# Mutating a minibinder against a DUF3037 protein

The target was a DUF3037 domain-containing protein from Flavobacteriaceae, and the binder was a 64-residue helical miniprotein.

Target sequence: MQDKVVYEYAVIRVVPKIEREEFVNIGLILFSKRKRFIKFDYIIHEEKIKGFCNDFDIEQLEQNLQSFAKICSGTKDGGPIAQLEADEKFRWITAIKSSSIQSSRPHPGFSDDLEKTFARLYDELVK

Starting binder: SLSNFSPEVQDIIKRIRKEQGIDPSMDPEEAADAYYRYMMDNEDDYTEDELEQLIEAYYKGLAQ

The predicted pose of the binder on its target:
């Protein structure tokens, strides 16, 4: 039985040097309201980032991305935001709070297997 | 154009535009964002077929 649901995804980007208006895709967040699904994963393309900005603070970037991962997993060590509903987590993460980290606009789609859809989009857009 | 969508979807799109205050003087990107957010916030109000058409309209509106 095909039990499709709508989802939204956004790409998380690092901006190594704001004045150059360039970015590197480093993460994916995917959300479905009906399935109460939220998933985030990232890969720090360190050599690519340092190619744009040799002294970029990779450690701080990783700490920020680890915070997003904890929020989406809902663990207690993710703080108060990790205890919110999936839609609130999606909105919080996709609201840009840093000049070095940006989110794409959300993109809708339909899926009958959100994990497979996440894996495909992650492979295509982030890896 | 709206004529490519079912009459029910055409009515839904017009209602969204009215509810969000979308008019021709609005920045097109802001209008598209307002439409998108309202549609997704109210996704439970639509059938799957209606939602598919609403999403198609969103993508086509960004091409304009």
């Amino acid at each position: 039985m095909q039990d499709k649901v709508v989802y939204e995804y956004a790409v998380i980007r690092v901006v190594p040097k704001i004045e150059r208006e360039e970015f590197v895709n480093i993460g994916l967040i995917l959300f479905s309201k009906r399935k109460r699904f939220i998933k985030f994963d990232y890969i720090i393309h360190e050599e690519k980032i340092k190619g744009f900005c040799n002294d970029f603070d990779i450690e701080q970037l990783e700490q920020n991305l680890q915070s997003f991962a904890k929020i989406c997993s809902g663990t207690k060590d993710g703080g108060p935001i990790a205890q919110l509903e999936a839609d609130e987590k999606f909105r919080w993460i996709t609201a840009i709070k840093s000049s070095s980290i940006q989110s794409s606009r959300p993109h809708p789609g339909f899926s009958d297997d959100l994990e497979k859809t996440f894996a495909r989009l992650y492979d295509e857009l982030v890896k | 154009s709206l004529s490519n969508f079912s009459p029910e979807v055409q009515d839904i799109i017009k209602r969204i535009r009215k509810e969000q205050g979308i008019d021709p003087s609005m920045d097109p990107e802001e209008a598209a964002d307002a439409y998108y957010r309202y549609m997704m916030d109210n996704e439970d109000d639509y059938t799957e077929d209606e939602l598919e058409q609403l999403i198609e309209a969103y993508y086509k509106g960004l091409a304009q």

The site lay mostly on target strands, including V5 to Y9, F31 and H107 to F110, bordered by the basic residues K33, R34, R91 and R105. Binder helices 2 and 3 faced it. All structures and binding effects here were computed, not measured. Each mutant was built on and compared with the baseline, meaning the best design so far.

## 1. M40→Q and E48→P

M40, in helix 2, rested against target V6 and E8, while E48, in helix 3, grazed target K4 and F110. With these mutations, predicted binding deteriorated, so both were dropped. Q40 touched only target F31, P48 met F110, and binder D41 lost its salt bridge to target R91. Weaker packing at position 40 may have contributed in this background.

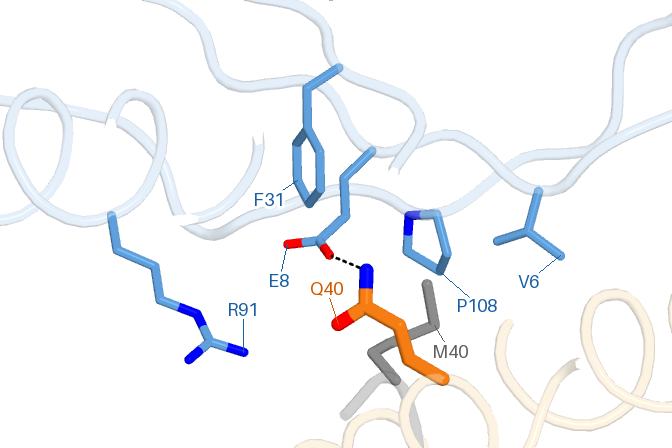
M40→Q near target V6, E8 and F31, with the old side chain gray, the new one orange and target residues blue. Only one of the repeated predictions is pictured each time, with dashes for its possible hydrogen bonds; the description keeps to bonds found in a majority of the models.

## 2. E52→Q and I55→L

In helix 3, E52 lay against target F110, and I55 against P108 and F110. This pair sharply reduced predicted binding and was discarded. No reliable complex emerged. The patch may have needed isoleucine's shape or glutamate's charge, but the two were not separated.

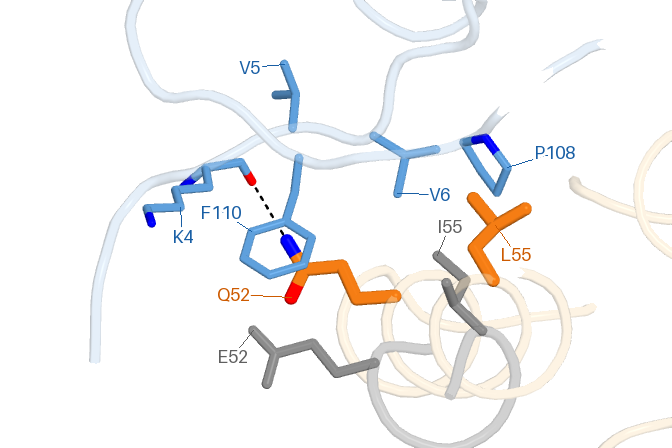
I55→L and E52→Q near target P108 and F110.

## 3. Y36→S, M40→Q and E50→I

Y36 hydrogen-bonded to target E8 and contacted P106 and P108, M40 covered V6 and E8, and E50 had no lasting contact. Predicted affinity went up, making this the baseline.

S36 touched only E8, and I50 stayed off the target. Q40 now spanned target V6, Y7, E8, F31 and K33, hydrogen-bonding to E8 and the K33 backbone. Binder E43 gained a hydrogen bond to the target V6 backbone. Removing the bulky tyrosine perhaps let helix 2 settle differently, which would explain why glutamine reached further than in mutant 1.

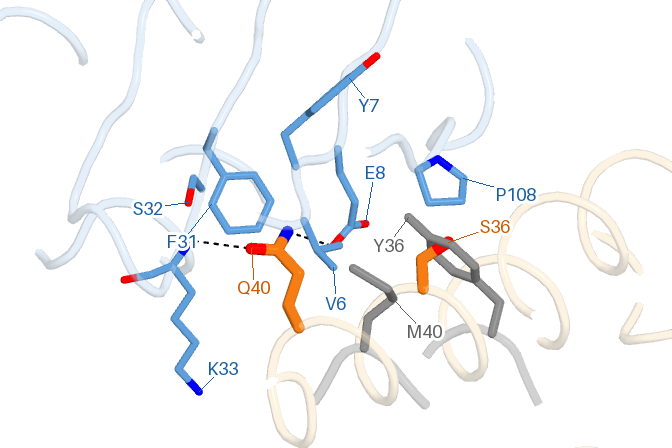
M40→Q and Y36→S near target E8, F31, K33 and P108.

## 4. D33→E, E43→L and E48→R

D33 touched target P106, and E48 touched F110. E43 contacted target V5, hydrogen-bonded to the V6 backbone and formed a salt bridge with R34. The mutant was predicted to engage the target far less strongly and was rejected. It had no dependable docking arrangement. Leucine could make neither of E43's polar interactions, a plausible cause among three changes.

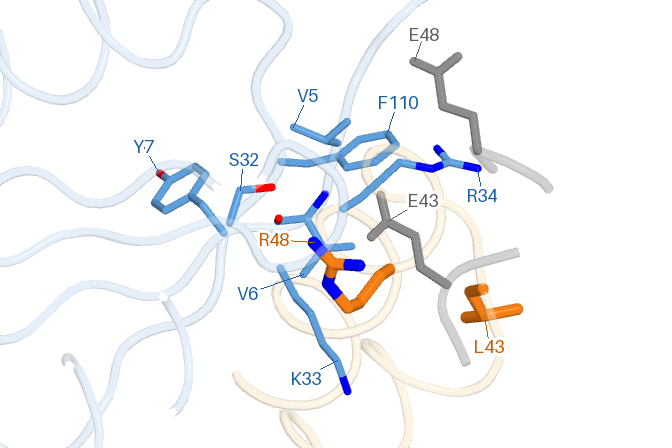
E43→L and E48→R, overlaid on the earlier design's pose, near target V6, R34 and F110.

## 5. N4→D and E48→P

N4 sat in a loop without a steady target contact, and E48 leaned on target F110. When these mutations were introduced, predicted binding improved, and both were kept. D4 remained uninvolved, P48 met F110, and binder Y58 gained a hydrogen bond to target R105. Proline often suits the start of a helix and can pack against aromatic rings, but it was also in mutant 1, so its own contribution was unclear.

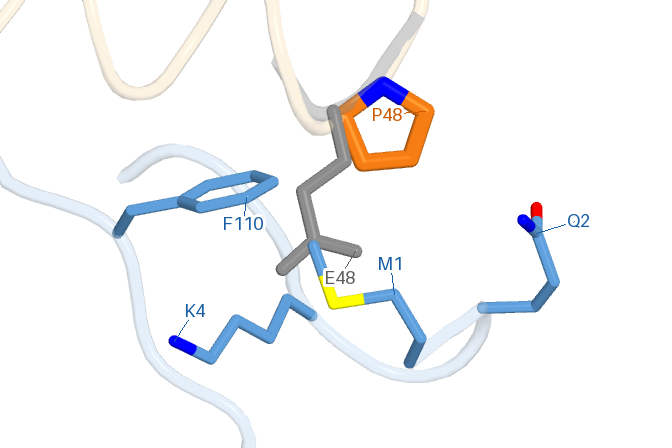
E48→P near target M1, K4 and F110.

## 6. A32→L

A32, in helix 2, contacted target R105. In the model, leucine left the binder no better or worse at binding, so alanine stayed. L32 made no persistent contact, suggesting that extra bulk here found nothing useful to fill.

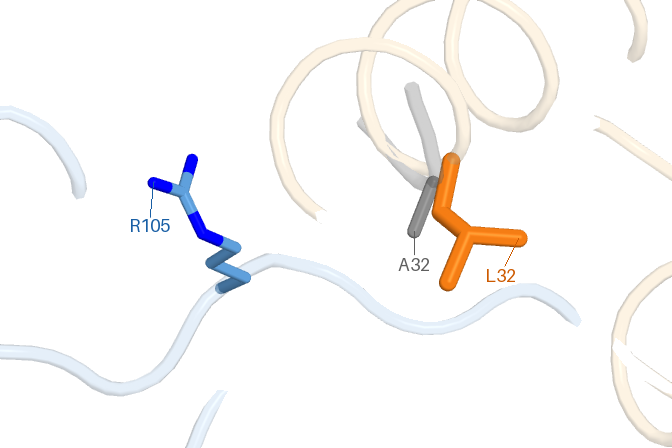
A32→L near target R105.

## 7. D41→P and Y58→M

D41 formed a salt bridge with target K33. Y58 lay on target H107 and P108 and hydrogen-bonded to R105, H107 and the P106 backbone. With this pair, predicted binding deteriorated badly, and the baseline stood.

The binder shifted, P41 lost contact, and M58 retained only P108. Methionine lacked tyrosine's hydroxyl and ring, while proline probably strained helix 2. Either could have been responsible.

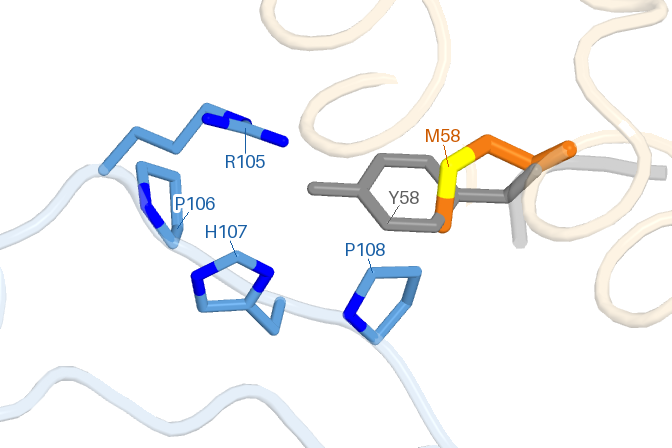
Y58→M near target R105, P106, H107 and P108.

## 8. A34→L

A34, in helix 2, had no regular contact with the target. This mutation improved predicted binding and was carried forward. L34 did not reach the target either, and binder Q40 lost its contact with target V6, so the contacts did not explain the gain. Better packing within the binder was one possibility.

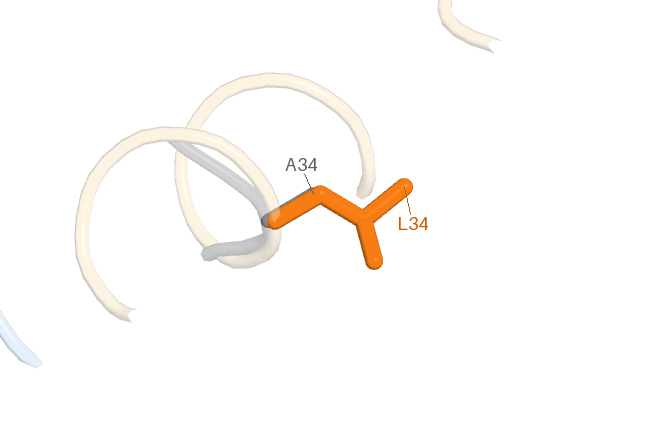
A34→L, with no target residue close enough to be drawn.

## 9. E43→I and Y59→E

E43 linked the target's V6 backbone and R34, while Y59 lay on target P108 and hydrogen-bonded to its backbone. Predicted affinity fell steeply, and neither mutation was kept. The model found no convincing placement. Stripping hydrogen bonds from both helices at once was a likely reason.

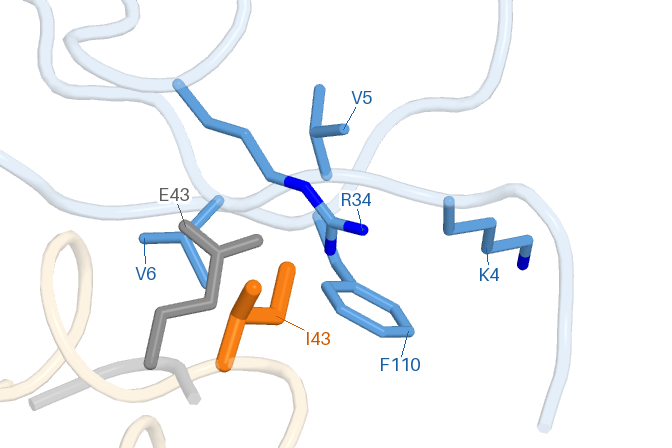
E43→I near target V5, V6 and R34.

## 10. E43→L and Y58→S

E43 held target V6 and R34, and Y58 held the P106 to P108 stretch. This mutant was predicted to bind much more weakly than the baseline and was set aside. Again there was no trustworthy complex. Leucine could not pair with R34, and serine was probably too short to replace tyrosine.

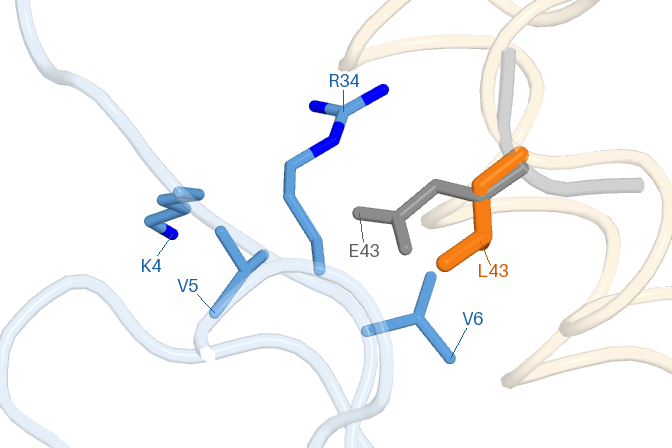
E43→L, overlaid on the earlier design's pose, near target V5, V6 and R34.

## 11. Q40→R and I55→L

Q40 hydrogen-bonded to target E8 and the K33 backbone and touched F31 and S32. I55 covered target P108, G109 and F110. Predicted binding declined with these mutations, and both were dropped.

R40 formed a salt bridge with E8 but lost the backbone hydrogen bond, L55 lost F110, and binder S36 no longer hydrogen-bonded to E8. Two further salt bridges appeared elsewhere, yet the added charge pairs apparently could not offset the poorer fit.

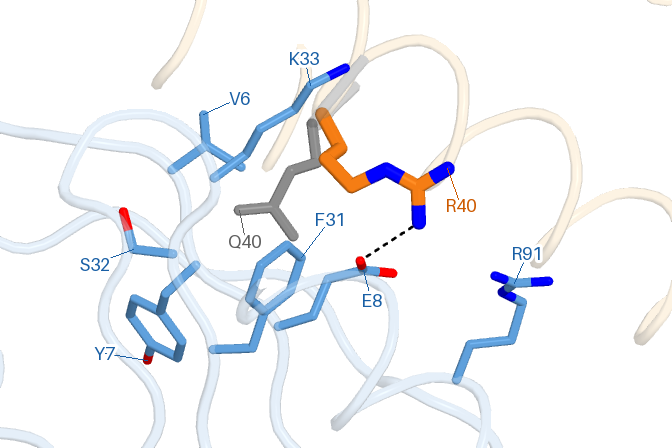
Q40→R near target E8, F31 and K33.

## 12. M39→H, Q40→I and Y59→R

M39 brushed target V6, Q40 bonded to E8 and K33, and Y59 gripped P108. In the model, these changes left the binder far worse at binding, so none survived. H39 still only brushed V6. I40 contacted target V6, E8, F31 and K33 without hydrogen bonds, and R59 merely skimmed the P108 region. Losing the tyrosine's hold may have mattered, as might placing a β-branched residue in helix 2.

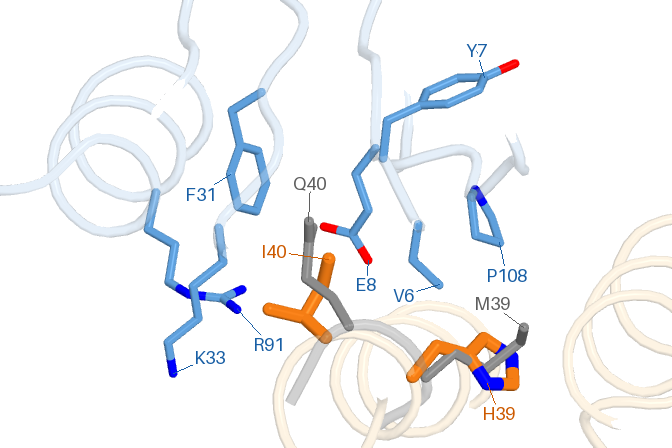
Q40→I and M39→H near target V6, E8 and F31.

## 13. R37→K and Q40→M

R37 pressed against target R91, placing two positive charges together, and Q40 bonded to E8 and K33. With these mutations, predicted binding improved, giving a new baseline.

K37 only grazed R91 and E8. The restored M40 spread over target V6, Y7, E8, F31 and K33, and binder D33 regained a salt bridge with target R105. Less repulsion and broad, flexible packing were both plausible reasons, though neither was tested alone.

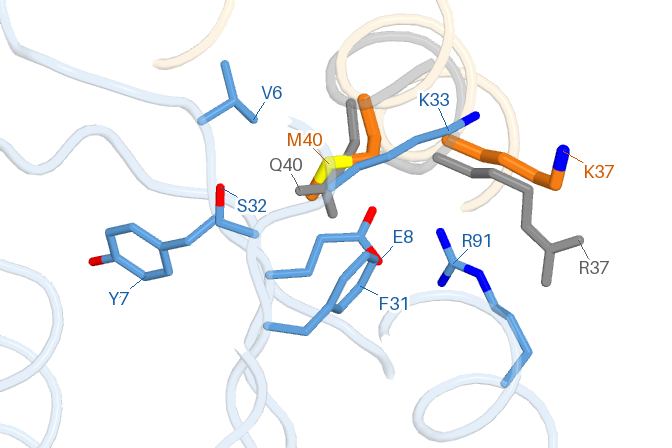
Q40→M and R37→K near target V6, E8, F31 and R91.

## 14. E43→L and D49→L

E43 still bridged target V6 and R34, whereas D49 had no stable contact. The pair greatly reduced predicted binding and was rejected. No credible pose was found. Since D49 lay off the interface, this pointed most directly to E43, although an effect on the binder's fold remained possible.

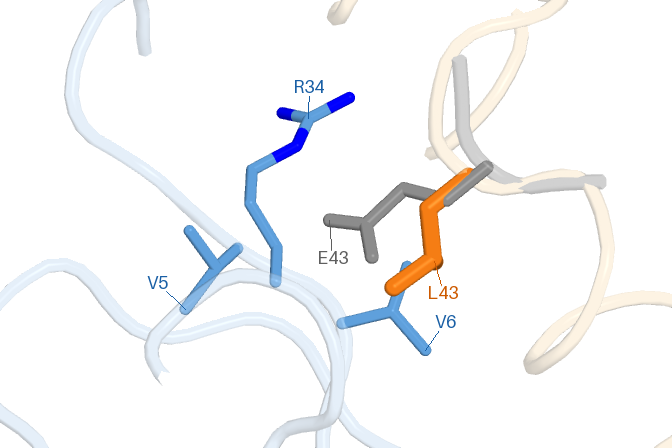
E43→L, overlaid on the earlier design's pose, near target V5, V6 and R34.

## 15. E29→I, A32→P and M40→I

E29 rested on target R105, A32 just reached it, and M40 filled the patch around V6 and F31. Predicted affinity dropped heavily, leaving the baseline unchanged. I40 kept all of methionine's neighbours, P32 met R105, I29 nearly lost it, and binder Y58 lost its hydrogen bond to it. Helix strain from proline and two β-branched residues may have added to the disruption around R105.

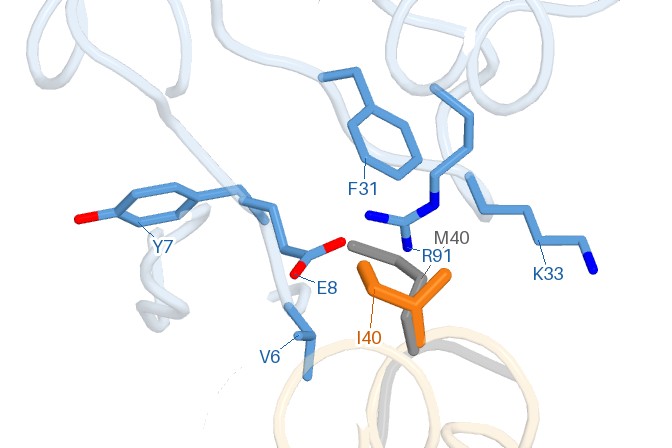
M40→I near target V6, Y7, E8, F31 and K33.

## 16. L51→M

L51, in helix 3, sat against target V6 and F110. The mutant was predicted to engage the target less strongly, so leucine stayed. M51 touched the same residues, but binder Y58 lost its hydrogen bond to target R105. Leucine's more compact shape may have positioned the helix better.

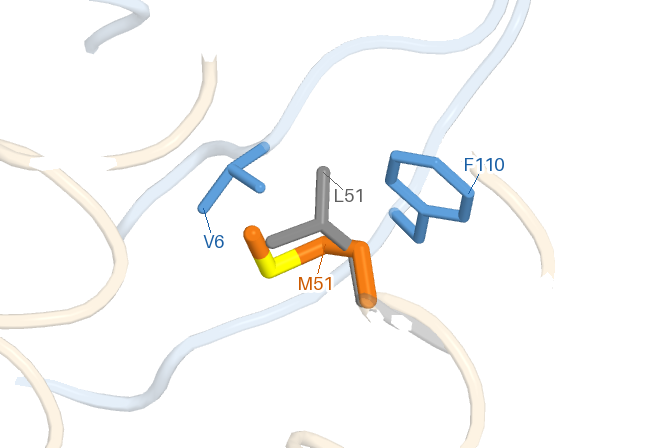
L51→M near target V6 and F110.

## 17. E29→N

E29, in helix 2, lay against target R105. When asparagine was introduced, predicted binding declined, and glutamate was retained. N29 still touched R105, but binder D33 lost contact with target P106. Removing a negative charge beside the arginine was a likely cost.

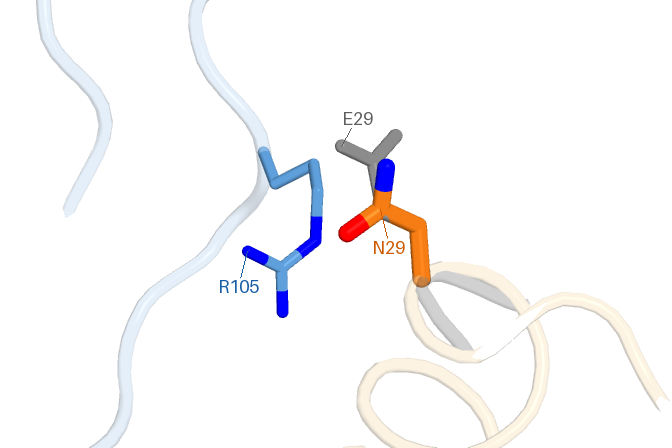
E29→N near target R105.

## What this target wants from a binder

The best design was mutant 13, predicted to bind far better than the start, with a confidently modelled interface. It carried N4→D, A34→L, Y36→S, R37→K, E48→P and E50→I, with methionine back at position 40.

Final binder: SLSDFSPEVQDIIKRIRKEQGIDPSMDPEEAADLYSKYMMDNEDDYTPDILEQLIEAYYKGLAQ

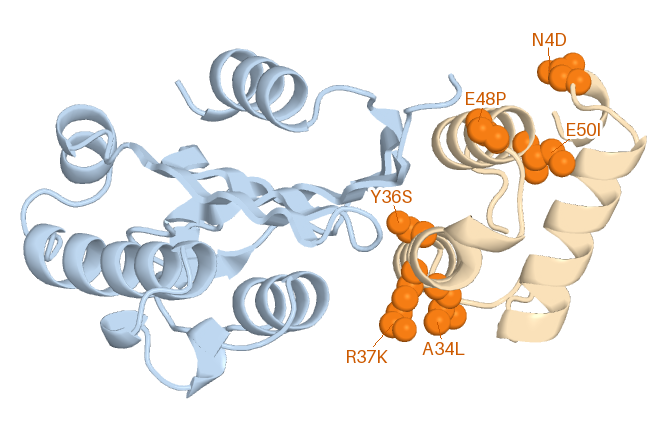
The final complex, with the target pale blue, the binder pale orange and side chains that differ from the start as orange spheres.

The predictions favored acidic binder residues along the target's basic rim: E29 and D33 at R105, D41 at K33, and E43 and D44 at R34. E43, which also bonded to the target V6 backbone, looked especially important, since every mutant replacing it failed to dock convincingly.

In the centre, they favored a flexible, uncharged side chain at binder position 40, methionine or glutamine, alongside a small S36. Target V6 and F110 suited nonpolar packing from binder L51, with I55 and P48 also on F110. Binder Y58 and Y59 supplied rings against target P108 and hydrogen bonds to the nearby backbone.

The predictions argued against methionine at binder position 51 and asparagine at 29. On evidence from combined mutations, they also disfavored hydrophobic residues at 43, replacing Y58 or Y59, leucine at 55, isoleucine or arginine at 40, proline within helix 2, and crowding target R91 with an arginine.